# Computed binder designs for a LAGLIDADG homing endonuclease domain

The target was a homing endonuclease LAGLIDADG domain-containing protein from Chloroflexota.

Target sequence: MKHTHEDKPKTSGISDFDLGYIMGIIVGEGSFTGDWRNPCLQIKLHQRDLAVLEFLQNALGGKIYGPYHHGDRHYSMWILRGDELDQAVDLFVRHLPPSHRRSQFLAWLAKYAQWSERYADYLRPTNNPESIS
Starting binder sequence: SLADGLSEEEAQEFYHELSNRMFAVADELIERYQPDDPADFARRSGYGEDSPEYLLYAAWHRQVFGGEIDDEDVLAVVAYFESQ

Every structure and every binding outcome below was computed, and none was measured.

1. F23Y, Q63K and F65H, together in one design, were predicted to weaken binding. Residue 23 (helix 1) lay against the target's Arg81 as Phe and as Tyr. On helix 3, Lys63 kept its contacts with the target's Gly34 and Asp35 and added a hydrogen bond to Gln42. His65 still touched Tyr68, Tyr75 and Met77, with a new hydrogen bond to Tyr75. No contact was lost, so the contacts did not explain the result. The baseline remained the starting binder.

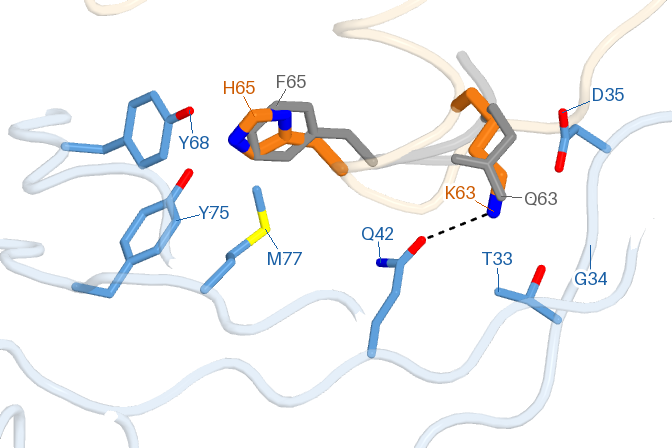
Close-up of Q63K and F65H, old side chains gray and new ones orange, with target residues including Gln42, Tyr68, Tyr75 and Met77 in blue. In every panel, a dashed line is a polar contact in that particular model; some don't hold up in repeat predictions, and the text doesn't count them.

2. What Y15F, F65V and D73F did to predicted binding was weaken it greatly. Tyr15 (helix 1) had rested on the target's Trp36 and Arg37, with a backbone hydrogen bond to Asn38; Phe15 kept only Arg37. Val65 held on to Tyr68 but lost Tyr75 and Met77, probably because its side chain is smaller and not aromatic. Phe73 (helix 4) made only marginal contact with Asp35 and Trp36. Binder residues Leu18, Ser19 and Met22 also came away from Trp36. The baseline was unchanged.

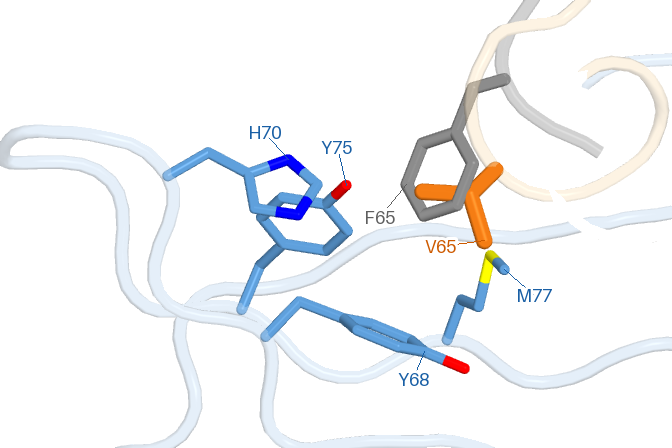
Close-up of F65V, with the target's Tyr68, His70, Tyr75 and Met77.

3. In the model, Y15Q and E68H rendered the binder less sticky toward the target. Gln15 gained a hydrogen bond to the target's Arg37, but lost Trp36 and the backbone bond to Asn38. A likely reason is that Gln has no aromatic ring to set against Trp36. In the loop after helix 3, Glu68 had formed a salt bridge with the target's Lys111; His68 gave that up for a marginal contact with Asp35. Neither replacement was carried forward.

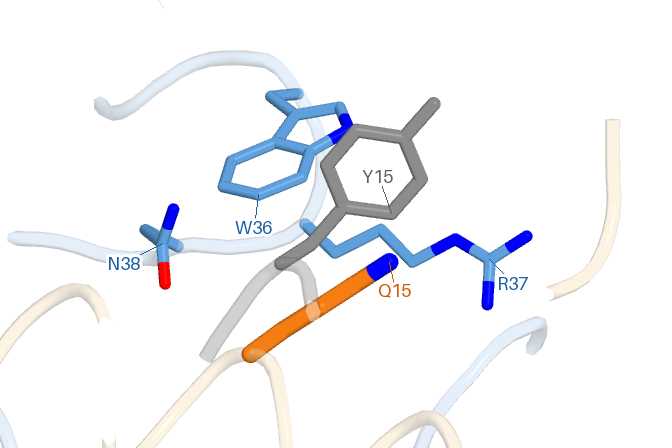
Close-up of Y15Q, with the target's Trp36, Arg37 and Asn38.

4. A11K and E68A had almost no effect on predicted binding. Residue 11 (helix 1) sat at the fringe of the target's Arg37 both as Ala and as Lys. Ala68 had no steady partner, so the salt bridge from Glu68 to the target's Lys111 was gone. That bridge may have counted for little, though an offsetting gain from A11K could not be excluded. The baseline stayed as it was.

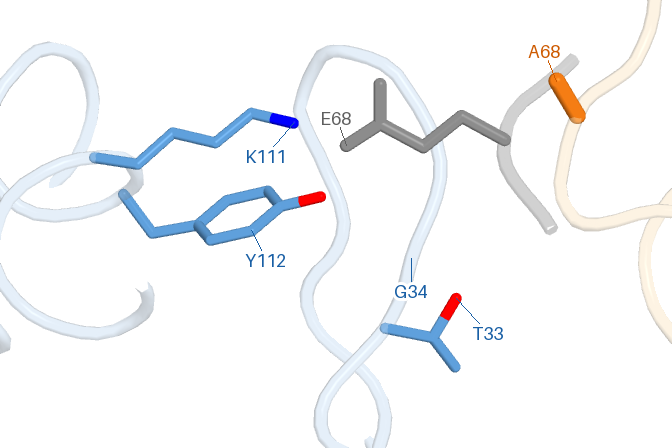
Close-up of E68A, with the target's Thr33, Gly34, Lys111 and Tyr112.

5. What F23W and H61W did to predicted binding was strengthen it. Phe23 had touched only the target's Arg81; Trp23 reached Tyr65 and Ile79 as well, plausibly because its aromatic side chain is larger. On helix 3, His61 had no steady partner, whereas Trp61 lay against His70. The binder's Asp27 also gained a salt bridge with the target's Lys63. The two replacements were not separated, and both entered the new baseline.

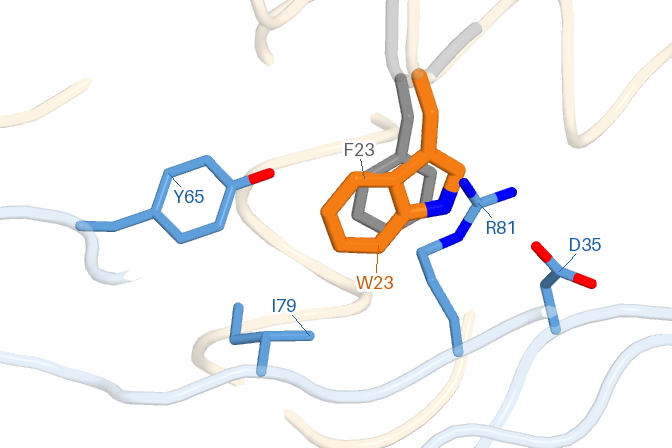
Close-up of F23W, with the target's Asp35, Tyr65, Ile79 and Arg81.

6. In the model, H16Q, N20D and D27V, all on helix 1, rendered the binder less sticky toward the target. Gln16 lost the hydrogen bond His16 had made to the target's Asn38. Asp20 exchanged a bond to Arg81 for contacts with Ser31, Thr33 and Gln42. Val27 touched Tyr65 and Ile79, but an uncharged side chain could not keep Asp27's salt bridge with Lys63. The binder also settled in a different pose, so no single replacement could be blamed. The baseline kept His16, Asn20 and Asp27.

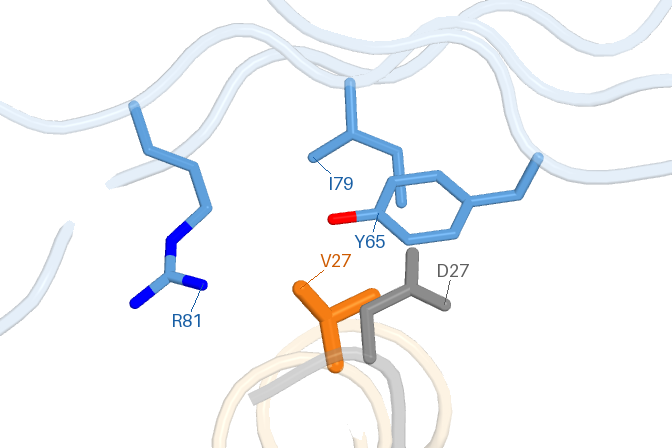
Close-up of D27V, the old binder laid onto the new pose, with the target's Tyr65, Ile79 and Arg81.

7. Y15Q and W23M were predicted to weaken binding greatly. In the baseline, Tyr15 touched the target's Trp36 and Arg37, and Trp23 touched Tyr65, Ile79 and Arg81. The prediction did not settle on a reliable placement for this design, so its new contacts could not be read. Both replacements removed an aromatic ring from helix 1, which may have contributed. The baseline was retained.

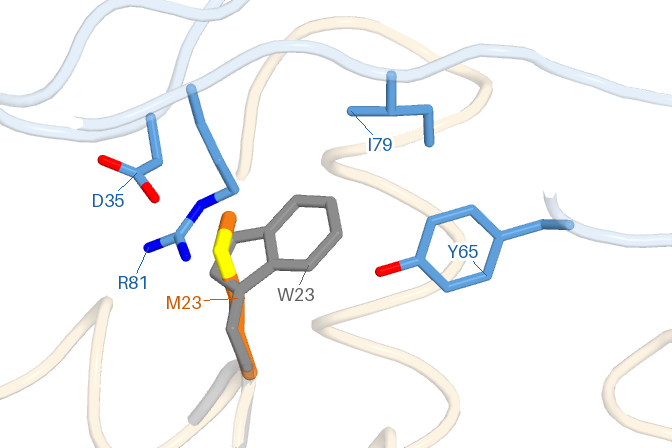
Close-up of W23M, laid onto the earlier design's pose, with the target's Asp35, Tyr65, Ile79 and Arg81.

8. What I30A and W61F did to predicted binding was weaken it. Ile30, near the end of helix 1, had rested on the target's Tyr65; Ala30 had no steady contact, as might be expected of so short a side chain. Phe61 stayed against His70, as Trp61 had. New hydrogen bonds from His16 and Gln63 did not prevent the loss. The baseline kept Ile30 and Trp61.

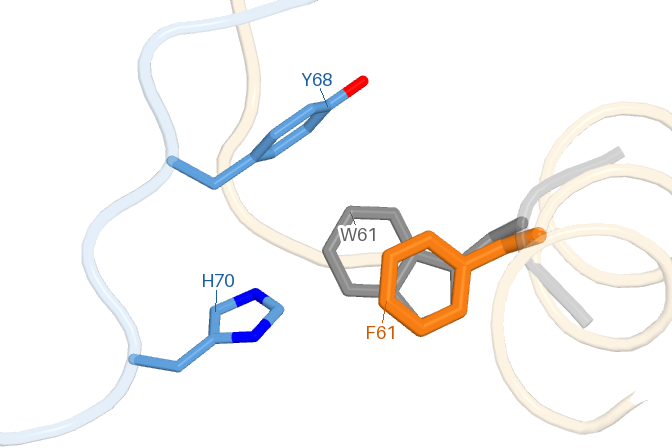
Close-up of W61F, with the target's Tyr68 and His70.

9. In the model, H16K, I69S and V78A rendered the binder stickier toward the target. Lys16 kept a hydrogen bond to the target's Asn38, now through its own backbone, while its side chain bonded to the backbone of Trp115 and lay along Arg37. In the loop, Ser69 still touched Trp36 but gave up Asp35. Residue 78 (helix 4) had no steady contact before or after. Lys16's added bond was a plausible contributor, though nothing isolated it. All three replacements joined the baseline.

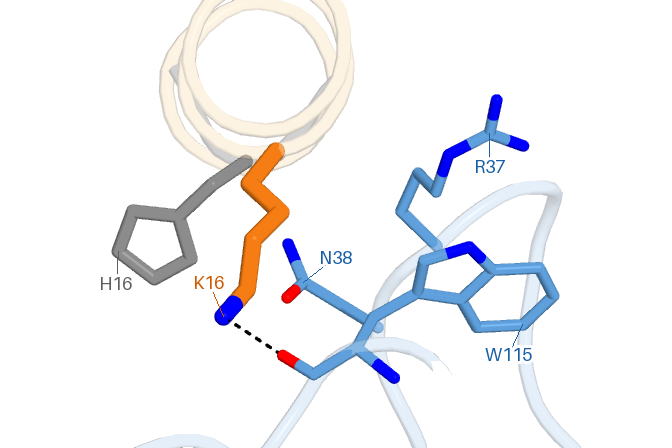
Close-up of H16K, with the target's Arg37, Asn38 and Trp115.

10. F65Y and S69Y were predicted to weaken binding greatly. Tyr65 touched the same target residues as Phe65 had: Tyr68, Tyr75 and Met77. Tyr69 kept Trp36 and added Asp35. Elsewhere, the binder's Lys16 lost its contact with Arg37 and its backbone bond to Asn38. These shifts did not clearly account for so large a drop. Phe65 and Ser69 stayed in the baseline.

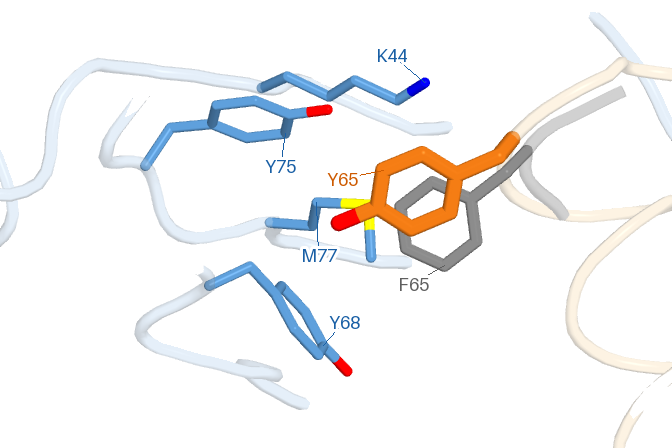
Close-up of F65Y, with the target's Lys44, Tyr68, Tyr75 and Met77.

11. What K16F and F65Y did to predicted binding was weaken it greatly. Phe16 only grazed the target's Asn38 and lost the bond to Trp115's backbone, which its nonpolar side chain could not make. Tyr65 kept Tyr75 but lost Tyr68 and Met77. A new salt bridge between the binder's Glu8 and the target's Arg37 did not make up for this. The shares of the two replacements remained unknown, and the baseline did not change.

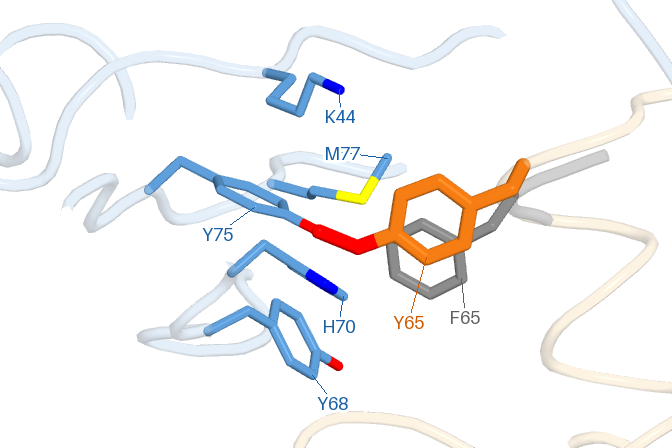
Close-up of F65Y, made alongside K16F, with the target's Lys44, Tyr68, His70, Tyr75 and Met77.

12. In the model, W61H and D70T rendered the binder stickier toward the target. His61, the residue found in the starting binder, gave up Trp61's contact with the target's His70. Residue 70, in the loop, had no steady partner as Asp or as Thr. Lys16 also moved off Arg37. Contacts were only lost, so they did not explain the gain. Both replacements entered the new baseline.

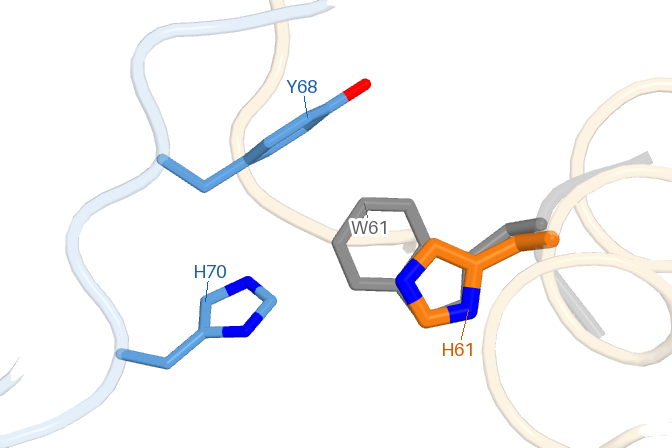
Close-up of W61H, with the target's Tyr68 and His70.

13. Q12A and V64Q were predicted to weaken binding. On helix 1, Gln12 had rested on the target's Trp115; the smaller Ala12 barely met Arg37. On helix 3, Gln64 kept Met77 and bonded to Gln42 and Lys44, but lost Ile79. A polar side chain may suit that nonpolar neighborhood less well than Val. The pair was not separated, and the baseline kept Gln12 and Val64.

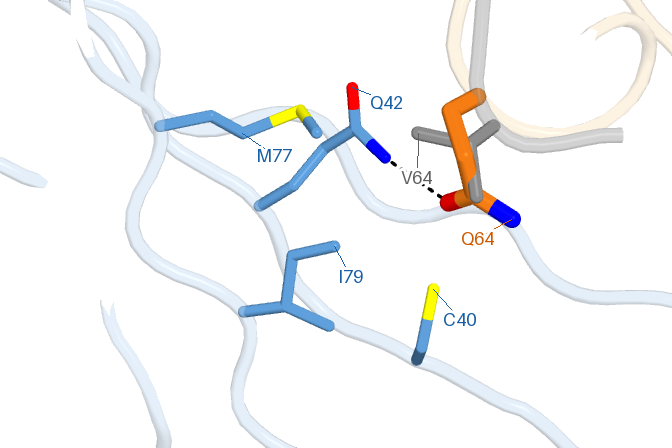
Close-up of V64Q, with the target's Cys40, Gln42, Met77 and Ile79.

14. What Q34R and D36T did to predicted binding was leave it about as it was. Both residues sit in the loop after helix 1. Gln34 had only skimmed the target's Gly66, and Arg34 found no steady partner. Thr36 kept the backbone hydrogen bond to His70 and added contact with Tyr68. The contacts at these positions changed little, in keeping with the result. The baseline was not replaced.

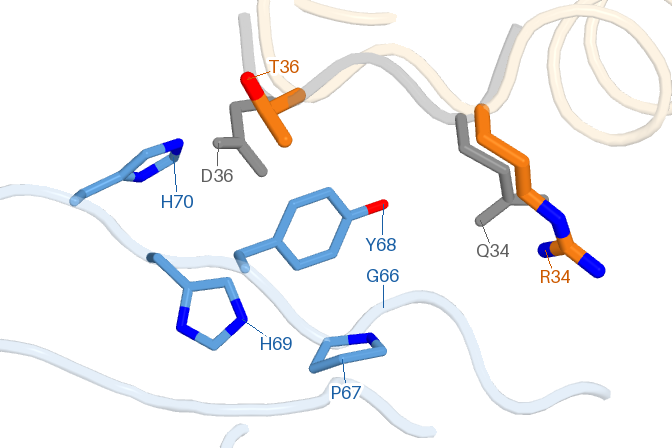
Close-up of D36T and Q34R, with the target's Gly66, Pro67, Tyr68, His69 and His70.

15. In the model, S19W and W23L rendered the binder far less sticky toward the target. On helix 1, Ser19 had made hydrogen bonds to the target's Asp35 and Asn38; Trp19 touched both, and Trp36, without those bonds. Leu23 kept Arg81 but lost Ile79. The binder's Tyr15 also lost Trp36. Trp19's bulk may have disturbed its surroundings, but W23L could equally have contributed. Ser19 and Trp23 remained in the baseline.

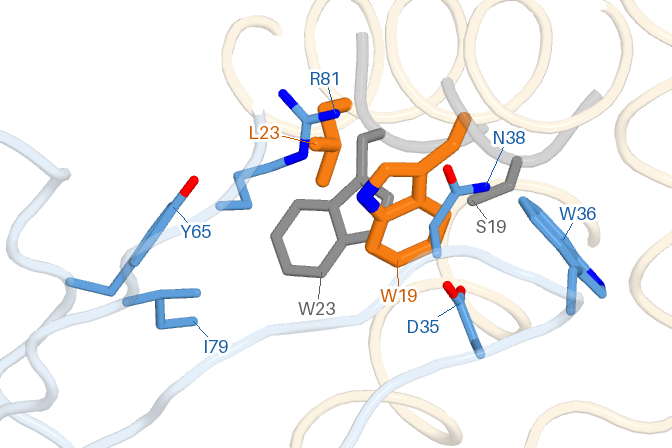
Close-up of S19W and W23L, with the target's Asp35, Trp36, Asn38, Tyr65, Ile79 and Arg81.

16. L18Y, W23Y and D27E, all on helix 1, were predicted to weaken binding greatly. Leu18 had rested on the target's Trp36, and Tyr18 had no steady contact. Tyr23 met Tyr65 and Arg81 but not Ile79. Glu27 still bonded to Tyr65, yet lost the salt bridge with Lys63 despite having the same charge as Asp; its longer side chain may have fitted less well. The baseline kept all three original residues.

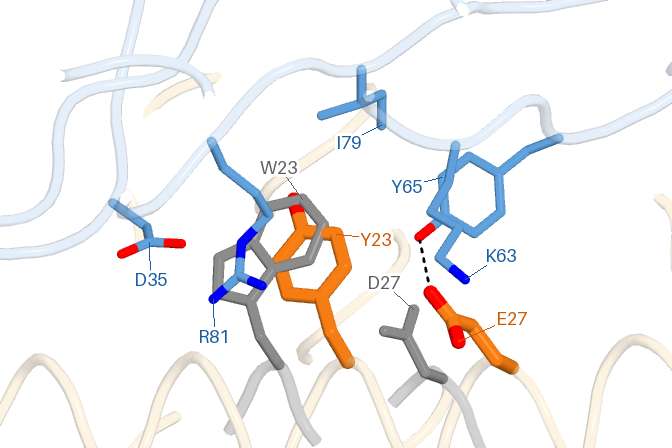
Close-up of W23Y and D27E, with the target's Asp35, Lys63, Tyr65, Ile79 and Arg81.

17. What Y15R and S69E did to predicted binding was weaken it. Arg15 lost Tyr15's contact with the target's Trp36 and its backbone bond there. It remained beside Arg37, where two positive charges would be expected to repel. Glu69 stayed on Trp36 and added a hydrogen bond to that residue's backbone. The binder's Gln63 also lost Gly34. Neither replacement was carried forward.

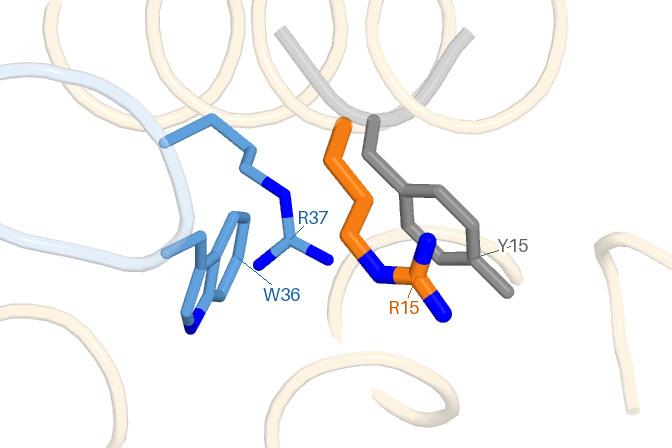
Close-up of Y15R, with the target's Trp36 and Arg37.

18. In the model, Y15F, S19E and N20D, all on helix 1, rendered the binder less sticky toward the target. Phe15 again touched Arg37 but not Trp36. Glu19 bonded to Asn38 but no longer to Asp35, whose matching negative charge was a likely reason. Asp20 formed a salt bridge with Arg81 but lost Asn38. The three effects could not be separated, and the baseline stood.

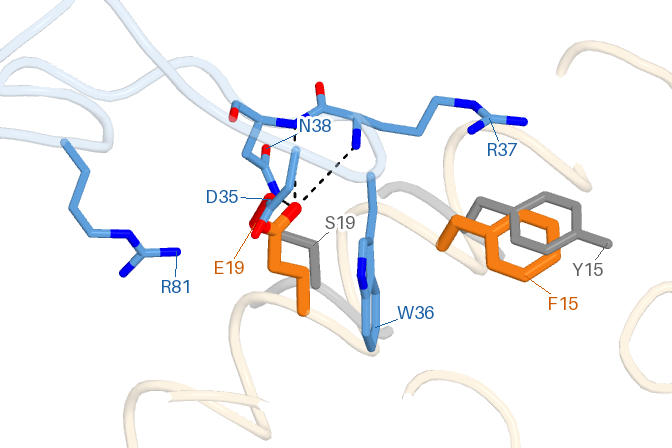
Close-up of S19E and Y15F, with the target's Asp35, Trp36, Arg37, Asn38 and Arg81.

The best design overall was therefore the one from trial 12, predicted to bind far better than the starting binder. It carried H16K, F23W, I69S, D70T and V78A, with His61 as at the start.

Final binder sequence: SLADGLSEEEAQEFYKELSNRMWAVADELIERYQPDDPADFARRSGYGEDSPEYLLYAAWHRQVFGGESTDEDVLAVAAYFESQ

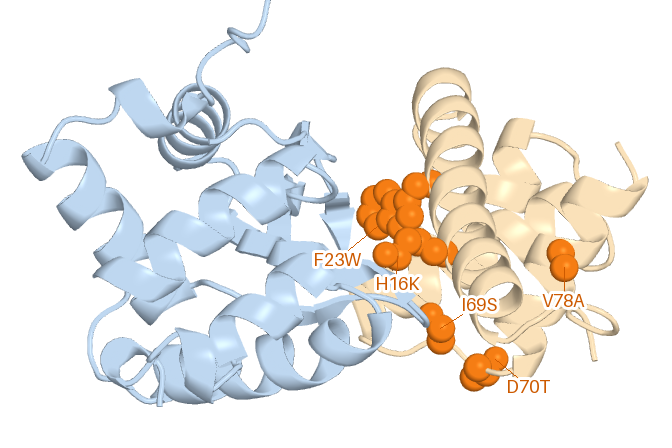
The whole final complex, target pale blue and binder pale orange, with the side chains that differ from the start as orange spheres.

**What this target wants from a binder**The predictions favor a first helix that covers the target's Trp36, Arg37 and Asn38 and runs on to Lys63, Tyr65 and Arg81. Position 15 favored Tyr: designs with Phe, Gln or Arg there all fared worse, always alongside other replacements. Position 23 favored a large aromatic, with Trp in the best design; Tyr, Met and Leu appeared only in weaker ones. Position 16 favored Lys over Gln or Phe, position 19 a small polar Ser over Trp or Glu, and position 27 Asp, which can pair with Lys63. Asn20 also seemed worth keeping, since both designs with Asp there were weaker.

On helix 3, position 65 favored Phe against Tyr68, Tyr75 and Met77; His, Val and Tyr all came with losses, even when contacts survived. Val64 and, on helix 1, Leu18 and Ile30 were each replaced only once, in weaker designs, so nonpolar side chains there are a tentative preference. In the loop, Ser69 sat in the best design, while Tyr and Glu came with losses.

Positions 11, 34, 36 and 68 looked more tolerant, and Trp61 was not needed. The things to avoid, as far as the predictions go, are a positive charge at position 15 beside Arg37, a negative one at position 19 beside Asp35, and the loss of the aromatic side chains at 15, 23 and 65. Most replacements were tried in combination, so these preferences are best tested one at a time.